Engineer: The target is the siderophore-interacting protein C-terminal domain-containing protein from Microbacterium: MTVSTDSPLFLFAGDSSDVPYVQATLERLPVDAFGHVFLEVATSVQIQSLRRPEGMSVHWLCRTDVGVDATMSPRGARLEAATRAWLSEWMCGSDSGPRIIWIGATTIPAMSRLHDEIHHHHAG

The starting nanobody, numbered sequentially along its chain, is: QVQLVETGGGLVQAGGSLRLSCAASGNDVFILDMGWYRQAPGKQRELVAAIYGNGGTDYADSVQGRFTISRDNAKNAVYLQMNSLTPEDTAVYFCNAEFFYYVVTTGLQEYWGQGTQVTVSS

Predicted complex (target, then binder):
């Protein structure tokens, strides 16, 4: 898929409580929207199909590892890691296009701090 | 900050037409949806027409077939073509926009124009 330079790159990062908002928002985006959605859930039974533009990738992050020795990661840990990796990949370079970044799961202190960090770094 | 500039209101005889225009301006915003609402004296503000980022439209039943909403994304502008006007269409018409701020957003934000008077005489 060819990404339009006129459209912003979208990021939506949230947990299961944010799914209704994210779902409703994805359905309203332009058909050529491009970006990523990270949604942290406790287990894979919470994964659901989201209607969205073809260029919007949805990545479900399960807190419970697969396998016989599964442990549950702390709330927000997988989400924070994925979001920070995304920022490292997409927020570099002097020729980056515009970004729209929505950070949910803000009752989790790590996500609230991440929101504030991005805002401080990019708001001036 | 977003600013909405409305034009095209005025006085017109019943059966006539008007075209309302609204241009959104502002730094660091991505306009997603735009629309027109109206408010007659003593009445609640009501949706007239909306046009969404995905290209979909909605119209109030009372204007379906007579009014057409359109947008020019390059200009961040929305238009309302109003045909076959009746005195019941007399109201202040408000432009509305829903948008995201770049970079970190708290979600969709909403802004309203100051309104433009449309008066339809019999």
């Amino acid at each position: 898929m060819t990404v339009s330079t006129d459209s912003p790159l979208f990021l939506f990062a949230g947990d299961s409580s944010d799914v209704p908002y994210v779902q409703a928002t994805l359905e309203r985006l332009p058909v050529d929207a491009f970006g990523h959605v990270f949604l942290e859930v406790a287990t894979s039974v919470q994964i659901q199909s989201l209607r969205r533009p073809e260029g919007m990738s949805v990545h479900w992050l399960c807190r419970t590892d697969v396998g016989v020795d599964a442990t549950m990661s702390p709330r927000g840990a997988r989400l924070e890691a994925a979001t920070r990796a995304w920022l490292s990949e997409w927020m570099c370079g002097s020729d980056s296009g515009p970004r729209i970044i929505w950070i949910g799961a803000t009752t989790i202190p790590a996500m609230s701090r991440l929101h504030d960090e991005i805002h401080h770094h990019h708001a001036g | 900050q977003v600013q909405l500039v409305e034009t095209g209101g005025g006085l017109v005889q019943a059966g006539g037409s008007l075209r309302l225009s609204c241009a959104a301006s502002g730094n660091d915003v991505f306009i997603l949806d735009m629309g027109w609402y109206r408010q007659a004296p003593g009445k609640q503000r009501e949706l007239v027409a909306a046009i969404y980022g995905n290209g979909g439209t909605d119209y109030a039943d009372s204007v379906q077939g007579r009014f057409t909403i359109s947008r020019d994304n390059a200009k961040n502008a929305v238009y309302l073509q109003m045909n076959s006007l009746t005195p019941e269409d007399t109201a202040v018409y408000f432009c509305n926009a829903e948008f995201f701020y770049y970079v970190v957003t708290t979600g969709l934000q909403e802004y309203w124009g100051q309104g433009t008077q449309v008066t339809v005489s019999s």

All structures and binding effects here are computed predictions, with no measurements behind them.

What would you expect from a binder variant with phenylalanine 30 to serine in CDR1 and tyrosine 102 to arginine in CDR3?

Analyst: Much weaker predicted binding. Originally, Phe30 rests against the target's Pro8, Phe10, Pro30 and Ile100, and Tyr102 against its Pro8, Pro98, Arg99 and Ile100. The variant has no reliable pose. Stripping rings from this largely nonpolar surface probably hurts, though the edits can't be separated.

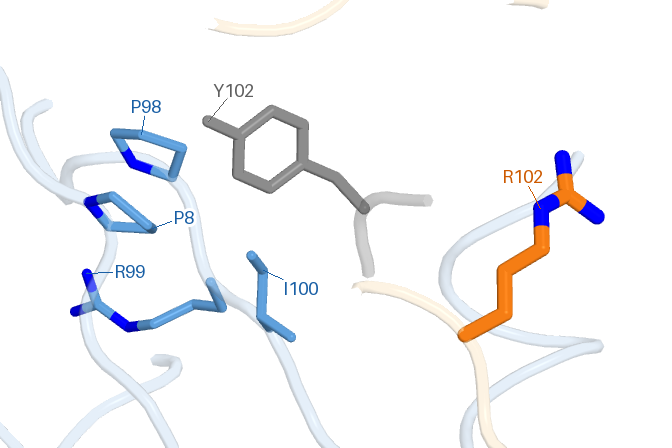
Tyrosine 102 to arginine overlaid on the earlier pose, with the old side chain gray, the new one orange, and target Pro8, Pro98, Arg99 and Ile100 blue. Here and below, any dashes link polar atoms that lie close in one sampled model; some don't hold up in repeat predictions, and the text doesn't count them.

Engineer: Should phenylalanine 30 to serine, with phenylalanine 100 to methionine in CDR3, change binding?

Analyst: Yes, it is predicted to be far worse. The binder's Phe100 lies against target Phe10, Thr25 and Ile100. Methionine is hydrophobic but has no flat ring, and Phe30 is missing too. No dependable pose emerges, and either edit could be responsible.

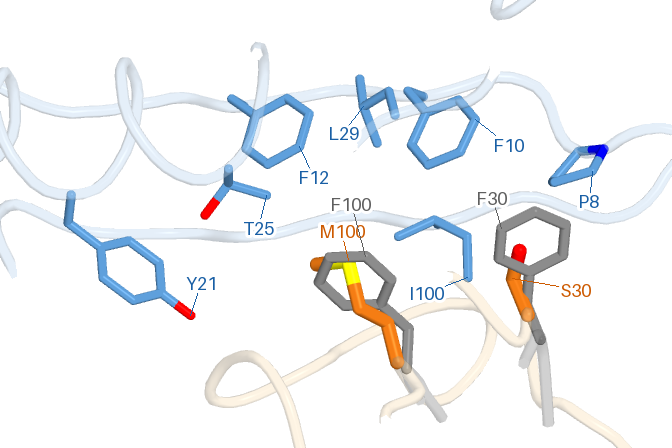
Phenylalanine 30 to serine and phenylalanine 100 to methionine, near target Pro8, Phe10, Thr25 and Ile100.

Engineer: True or false: threonine 105 to tyrosine in CDR3 boosts predicted affinity.

Analyst: False; predicted affinity falls. Thr105 makes a backbone hydrogen bond with target Ile101 and leans on target Trp102. Tyrosine only grazes that strand, and despite some gains elsewhere, binder Val103 loses its packing against Ile101. The ring may be too bulky to lie alongside the strand.

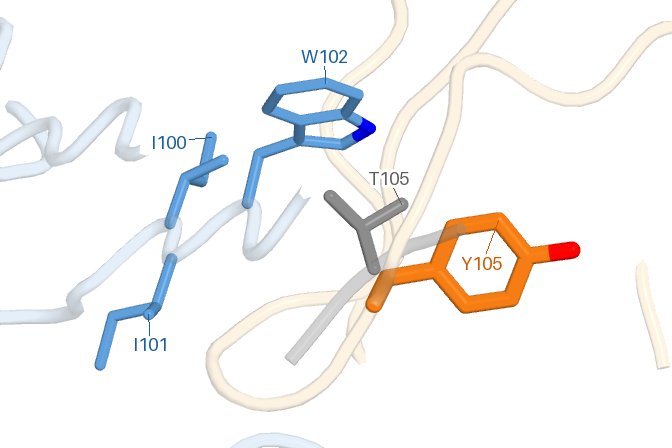
Threonine 105 to tyrosine beside target Ile100, Ile101 and Trp102.

Engineer: Does asparagine 54 to methionine in CDR2, with phenylalanine 100 to isoleucine, improve affinity?

Analyst: No, modelled affinity drops sharply, and the placement becomes uncertain. Asn54 hydrogen-bonds to the backbone of target Glu27, which methionine's side chain cannot do, and isoleucine covers less surface than Phe100. Both are plausible causes.

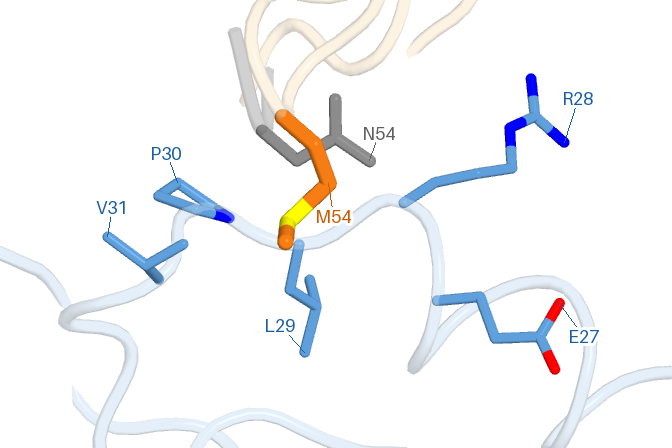
Asparagine 54 to methionine near target Glu27, Arg28 and Leu29.

Engineer: A colleague thinks glycine 55 to arginine in CDR2 binds more poorly than the parent sequence. Is that so?

Analyst: No, it is predicted to bind more strongly, and becomes the parent sequence. Neither residue touches the target consistently. However, binder Asn54 gains contact with target Arg28 and a hydrogen bond to the Leu29 backbone, while binder Phe100 reaches Leu29. The effect may be indirect, through the loop's shape.

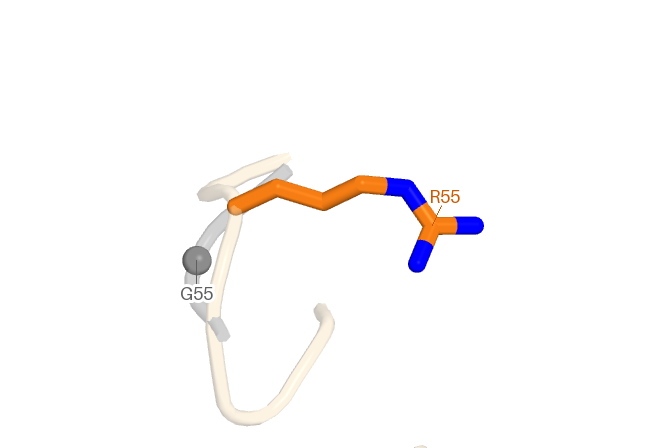
Glycine 55 to arginine, with no target residue close enough to draw.

Engineer: What would you expect from valine 103 to glycine in CDR3?

Analyst: Stronger predicted binding, so this edit is kept too. Valine touches target Ile101 and His122, with a backbone hydrogen bond to Ile101. Glycine gives up the packing, keeps that bond and also pairs with the backbone of target Arg99. Its flexibility may help the loop settle against the strand.

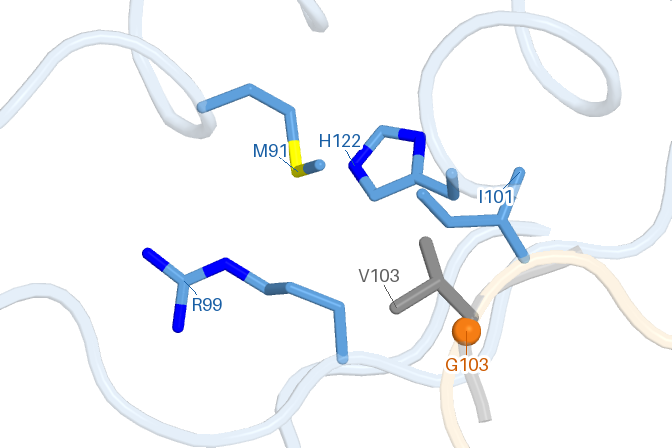
Valine 103 to glycine near target Met91, Arg99, Ile101 and His122.

Engineer: Should glutamate 98 to arginine and valine 104 to glycine, both in CDR3, leave binding intact?

Analyst: No, the prediction is far worse. Glu98's salt bridge with target Arg28 gives way to neighboring positive charges. Val104 sits against Ile118 and His119 on a target helix, whereas glycine merely brushes Ile101. The binder shifts, and its Gly103 and Thr105 lose their backbone bonds to Ile101. Repulsion and lost packing could both contribute.

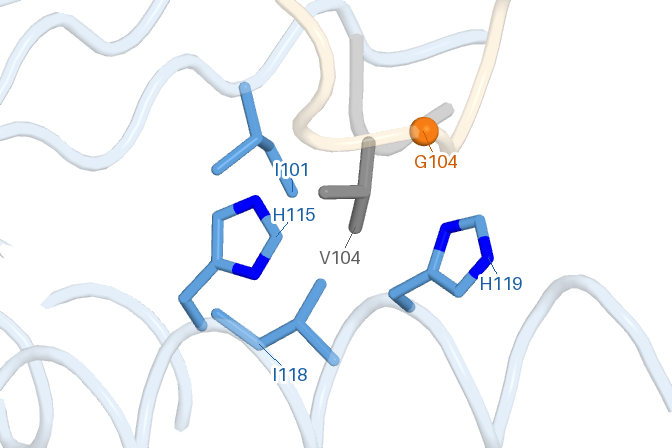
Valine 104 to glycine with target Ile101, His115, Ile118 and His119.

Engineer: True or false: glycine 103 to isoleucine with valine 104 to tyrosine raises predicted affinity.

Analyst: False; computed affinity goes down. Ile103 gains packing with target Met91, Arg99 and His122 but loses the backbone bond to Ile101. Tyr104 leaves the helix for target Ile100, Ile101 and Trp102, while binder Thr105 moves from strand to helix. Together, the larger side chains seem to disrupt the strand pairing.

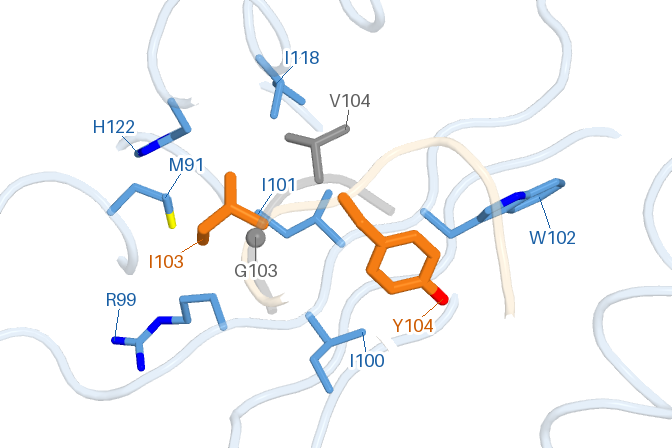
Glycine 103 to isoleucine and valine 104 to tyrosine, among target Met91, Arg99, Ile101, Trp102 and Ile118.

Engineer: Does phenylalanine 30 to glutamate improve affinity?

Analyst: No, predicted affinity drops. Glutamate still reaches the target's Pro8 and Ile100 but loses its Phe10 and Pro30. This lone edit suggests the ring matters: a charged group is poorly suited to covering that greasy patch.

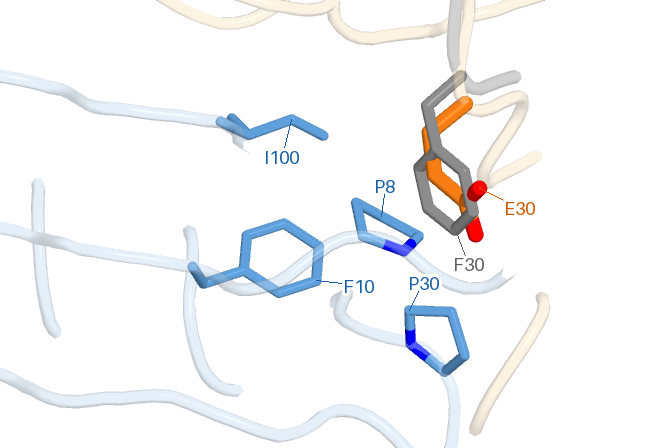
Phenylalanine 30 to glutamate against target Pro8, Phe10, Pro30 and Ile100.

Engineer: My colleague expects tyrosine 102 to aspartate to bind less well than the parent sequence. Do you agree?

Analyst: Yes, it is predicted to be weaker. Aspartate keeps contact with target Pro98 and hydrogen-bonds to the Arg99 backbone, but no longer reaches Pro8 or Ile100. The new bond apparently cannot replace the ring's nonpolar coverage.

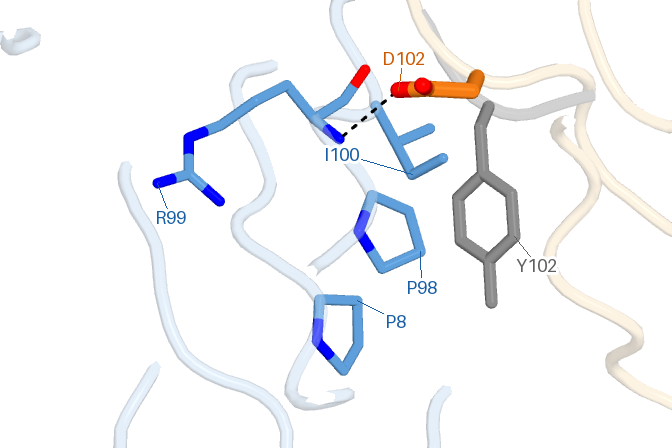
Tyrosine 102 to aspartate near target Pro8, Pro98, Arg99 and Ile100.

Engineer: What would you expect from leucine 32 to aspartate in CDR1?

Analyst: A large predicted loss. Leu32 nestles against the target's Arg28, Leu29 and Pro30, and with aspartate no trustworthy pose is found. Even beside an arginine, this position seems to need hydrophobic packing more than an opposite charge.

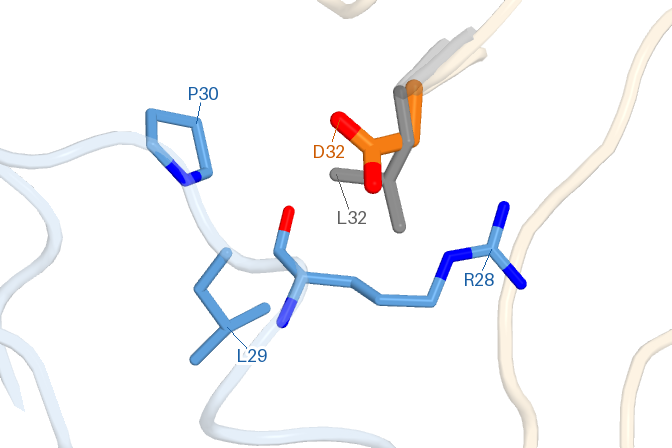
Leucine 32 to aspartate overlaid on the earlier pose, with target Arg28, Leu29 and Pro30.

Engineer: Should threonine 106 to serine in CDR3 change binding?

Analyst: Predicted binding stays about the same, so the parent sequence stands. Both residues only skim target Trp102, and threonine's extra methyl group appears to contribute little.

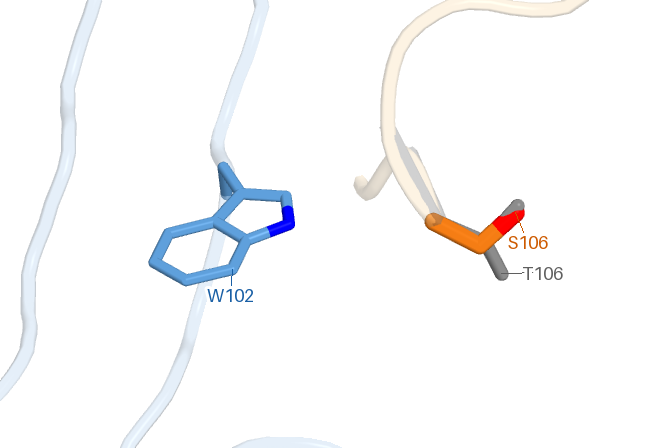
Threonine 106 to serine beside target Trp102.

Engineer: True or false: tyrosine 52 to phenylalanine in CDR2, with leucine 108 to lysine in CDR3, boosts predicted affinity.

Analyst: True, predicted affinity rises, and both edits enter the parent sequence. Tyr52 has no stable contact, whereas Phe52 lies against target Arg28. Leu108 touches Arg28 and hydrogen-bonds through its backbone to target Tyr21, whereas lysine hardly meets Tyr21. Binder Asp33 gains packing with Arg28, and Gly53 and Asn54 bond to its backbone, though Leu32 loses target Pro30. A closer fit around Arg28 may explain the gain, but neither edit can claim it alone.

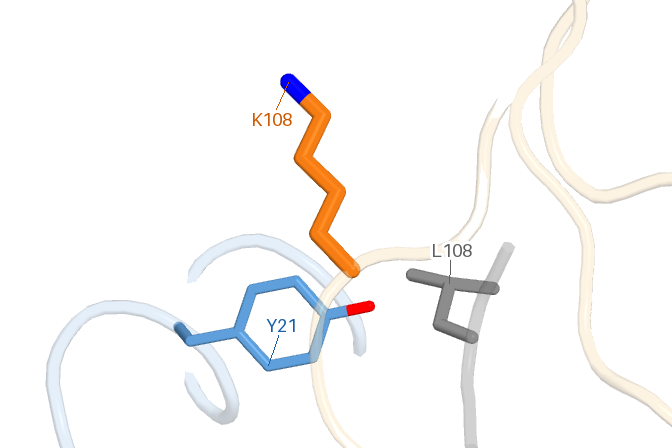
Leucine 108 to lysine near target Tyr21, with the old binder overlaid on the new pose.

Engineer: Does phenylalanine 100 to threonine improve affinity?

Analyst: No, modelled affinity falls steeply. Phe100 now spans the target's Phe10, Phe12, Thr25, Ile100 and Trp102, while threonine scarcely reaches Ile100. The binder shifts, its Phe30 leaving target Pro8 and its Phe52 and Asn54 losing their packing on Arg28. The ring probably anchors the whole pose.

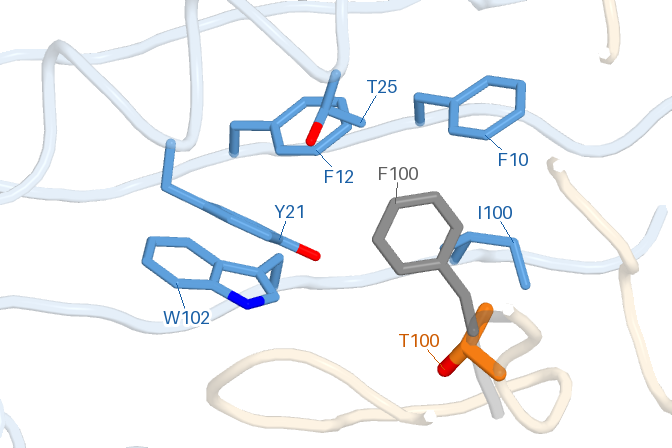
Phenylalanine 100 to threonine among target Phe10, Phe12, Thr25, Ile100 and Trp102.

Engineer: My colleague suspects tyrosine 102 to phenylalanine with glycine 103 to asparagine binds more poorly than the parent sequence. Does it?

Analyst: Yes, it is predicted to bind more weakly. Phe102 preserves tyrosine's contacts with target Pro8, Pro98 and Ile100. Asn103 bonds to the target's Arg99 backbone but loses Ile101. Binder Thr105 gains strand contacts, yet Phe100 loses target Phe12 and Trp102, and Val104 loses target His115. That hints at asparagine as the cause, without isolating it.

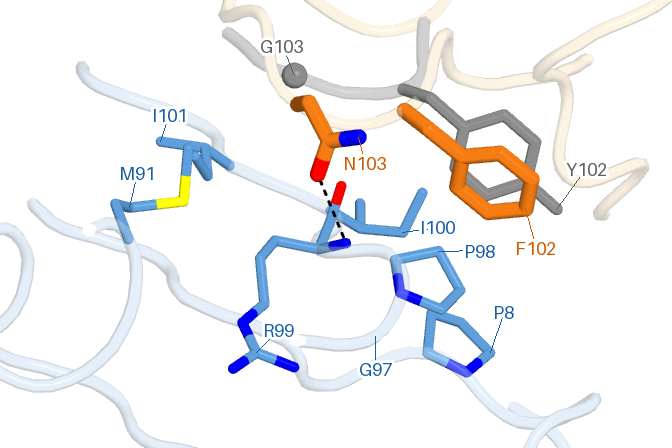
Tyrosine 102 to phenylalanine and glycine 103 to asparagine, near target Pro8, Pro98, Arg99, Ile100 and Ile101.

Engineer: Which design comes out best overall?

Analyst: The one combining tyrosine 52 to phenylalanine, glycine 55 to arginine, valine 103 to glycine and leucine 108 to lysine. It is predicted to bind far better than the start, with a confidently modelled interface: QVQLVETGGGLVQAGGSLRLSCAASGNDVFILDMGWYRQAPGKQRELVAAIFGNRGTDYADSVQGRFTISRDNAKNAVYLQMNSLTPEDTAVYFCNAEFFYYGVTTGKQEYWGQGTQVTVSS

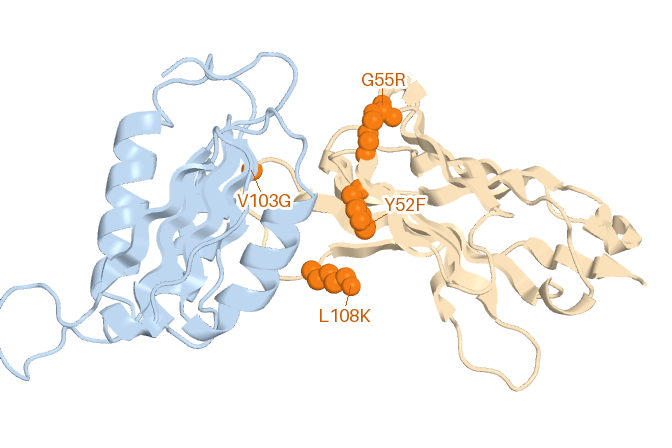
The whole final complex, with the target pale blue, the binder pale orange and side chains differing from the start as orange spheres.

Engineer: What does this target want from a binder?

Analyst: The predictions favor aromatic rings at binder positions 30, 100 and 102, covering the nonpolar surface around target Pro8, Phe10 and Ile100. Target Arg28 is best surrounded by hydrophobic Leu32 and Phe52, acidic Asp33 and Glu98, and backbone bonds from Gly53 and Asn54. In CDR3, they favor compact residues: Gly103 and Thr105 pairing with the target's backbone from Arg99 to Ile103, and Val104 against its helix. Binder Arg55 appears to help indirectly, Lys108 is favored alongside Phe52, and position 106 tolerates serine.

Avoid small polar or charged replacements at binder positions 30, 32, 100 and 102, and added bulk at 105. Larger residues at 103 and 104, glycine at 104 and positive charge at 98 also look unfavorable, though that evidence comes from paired edits.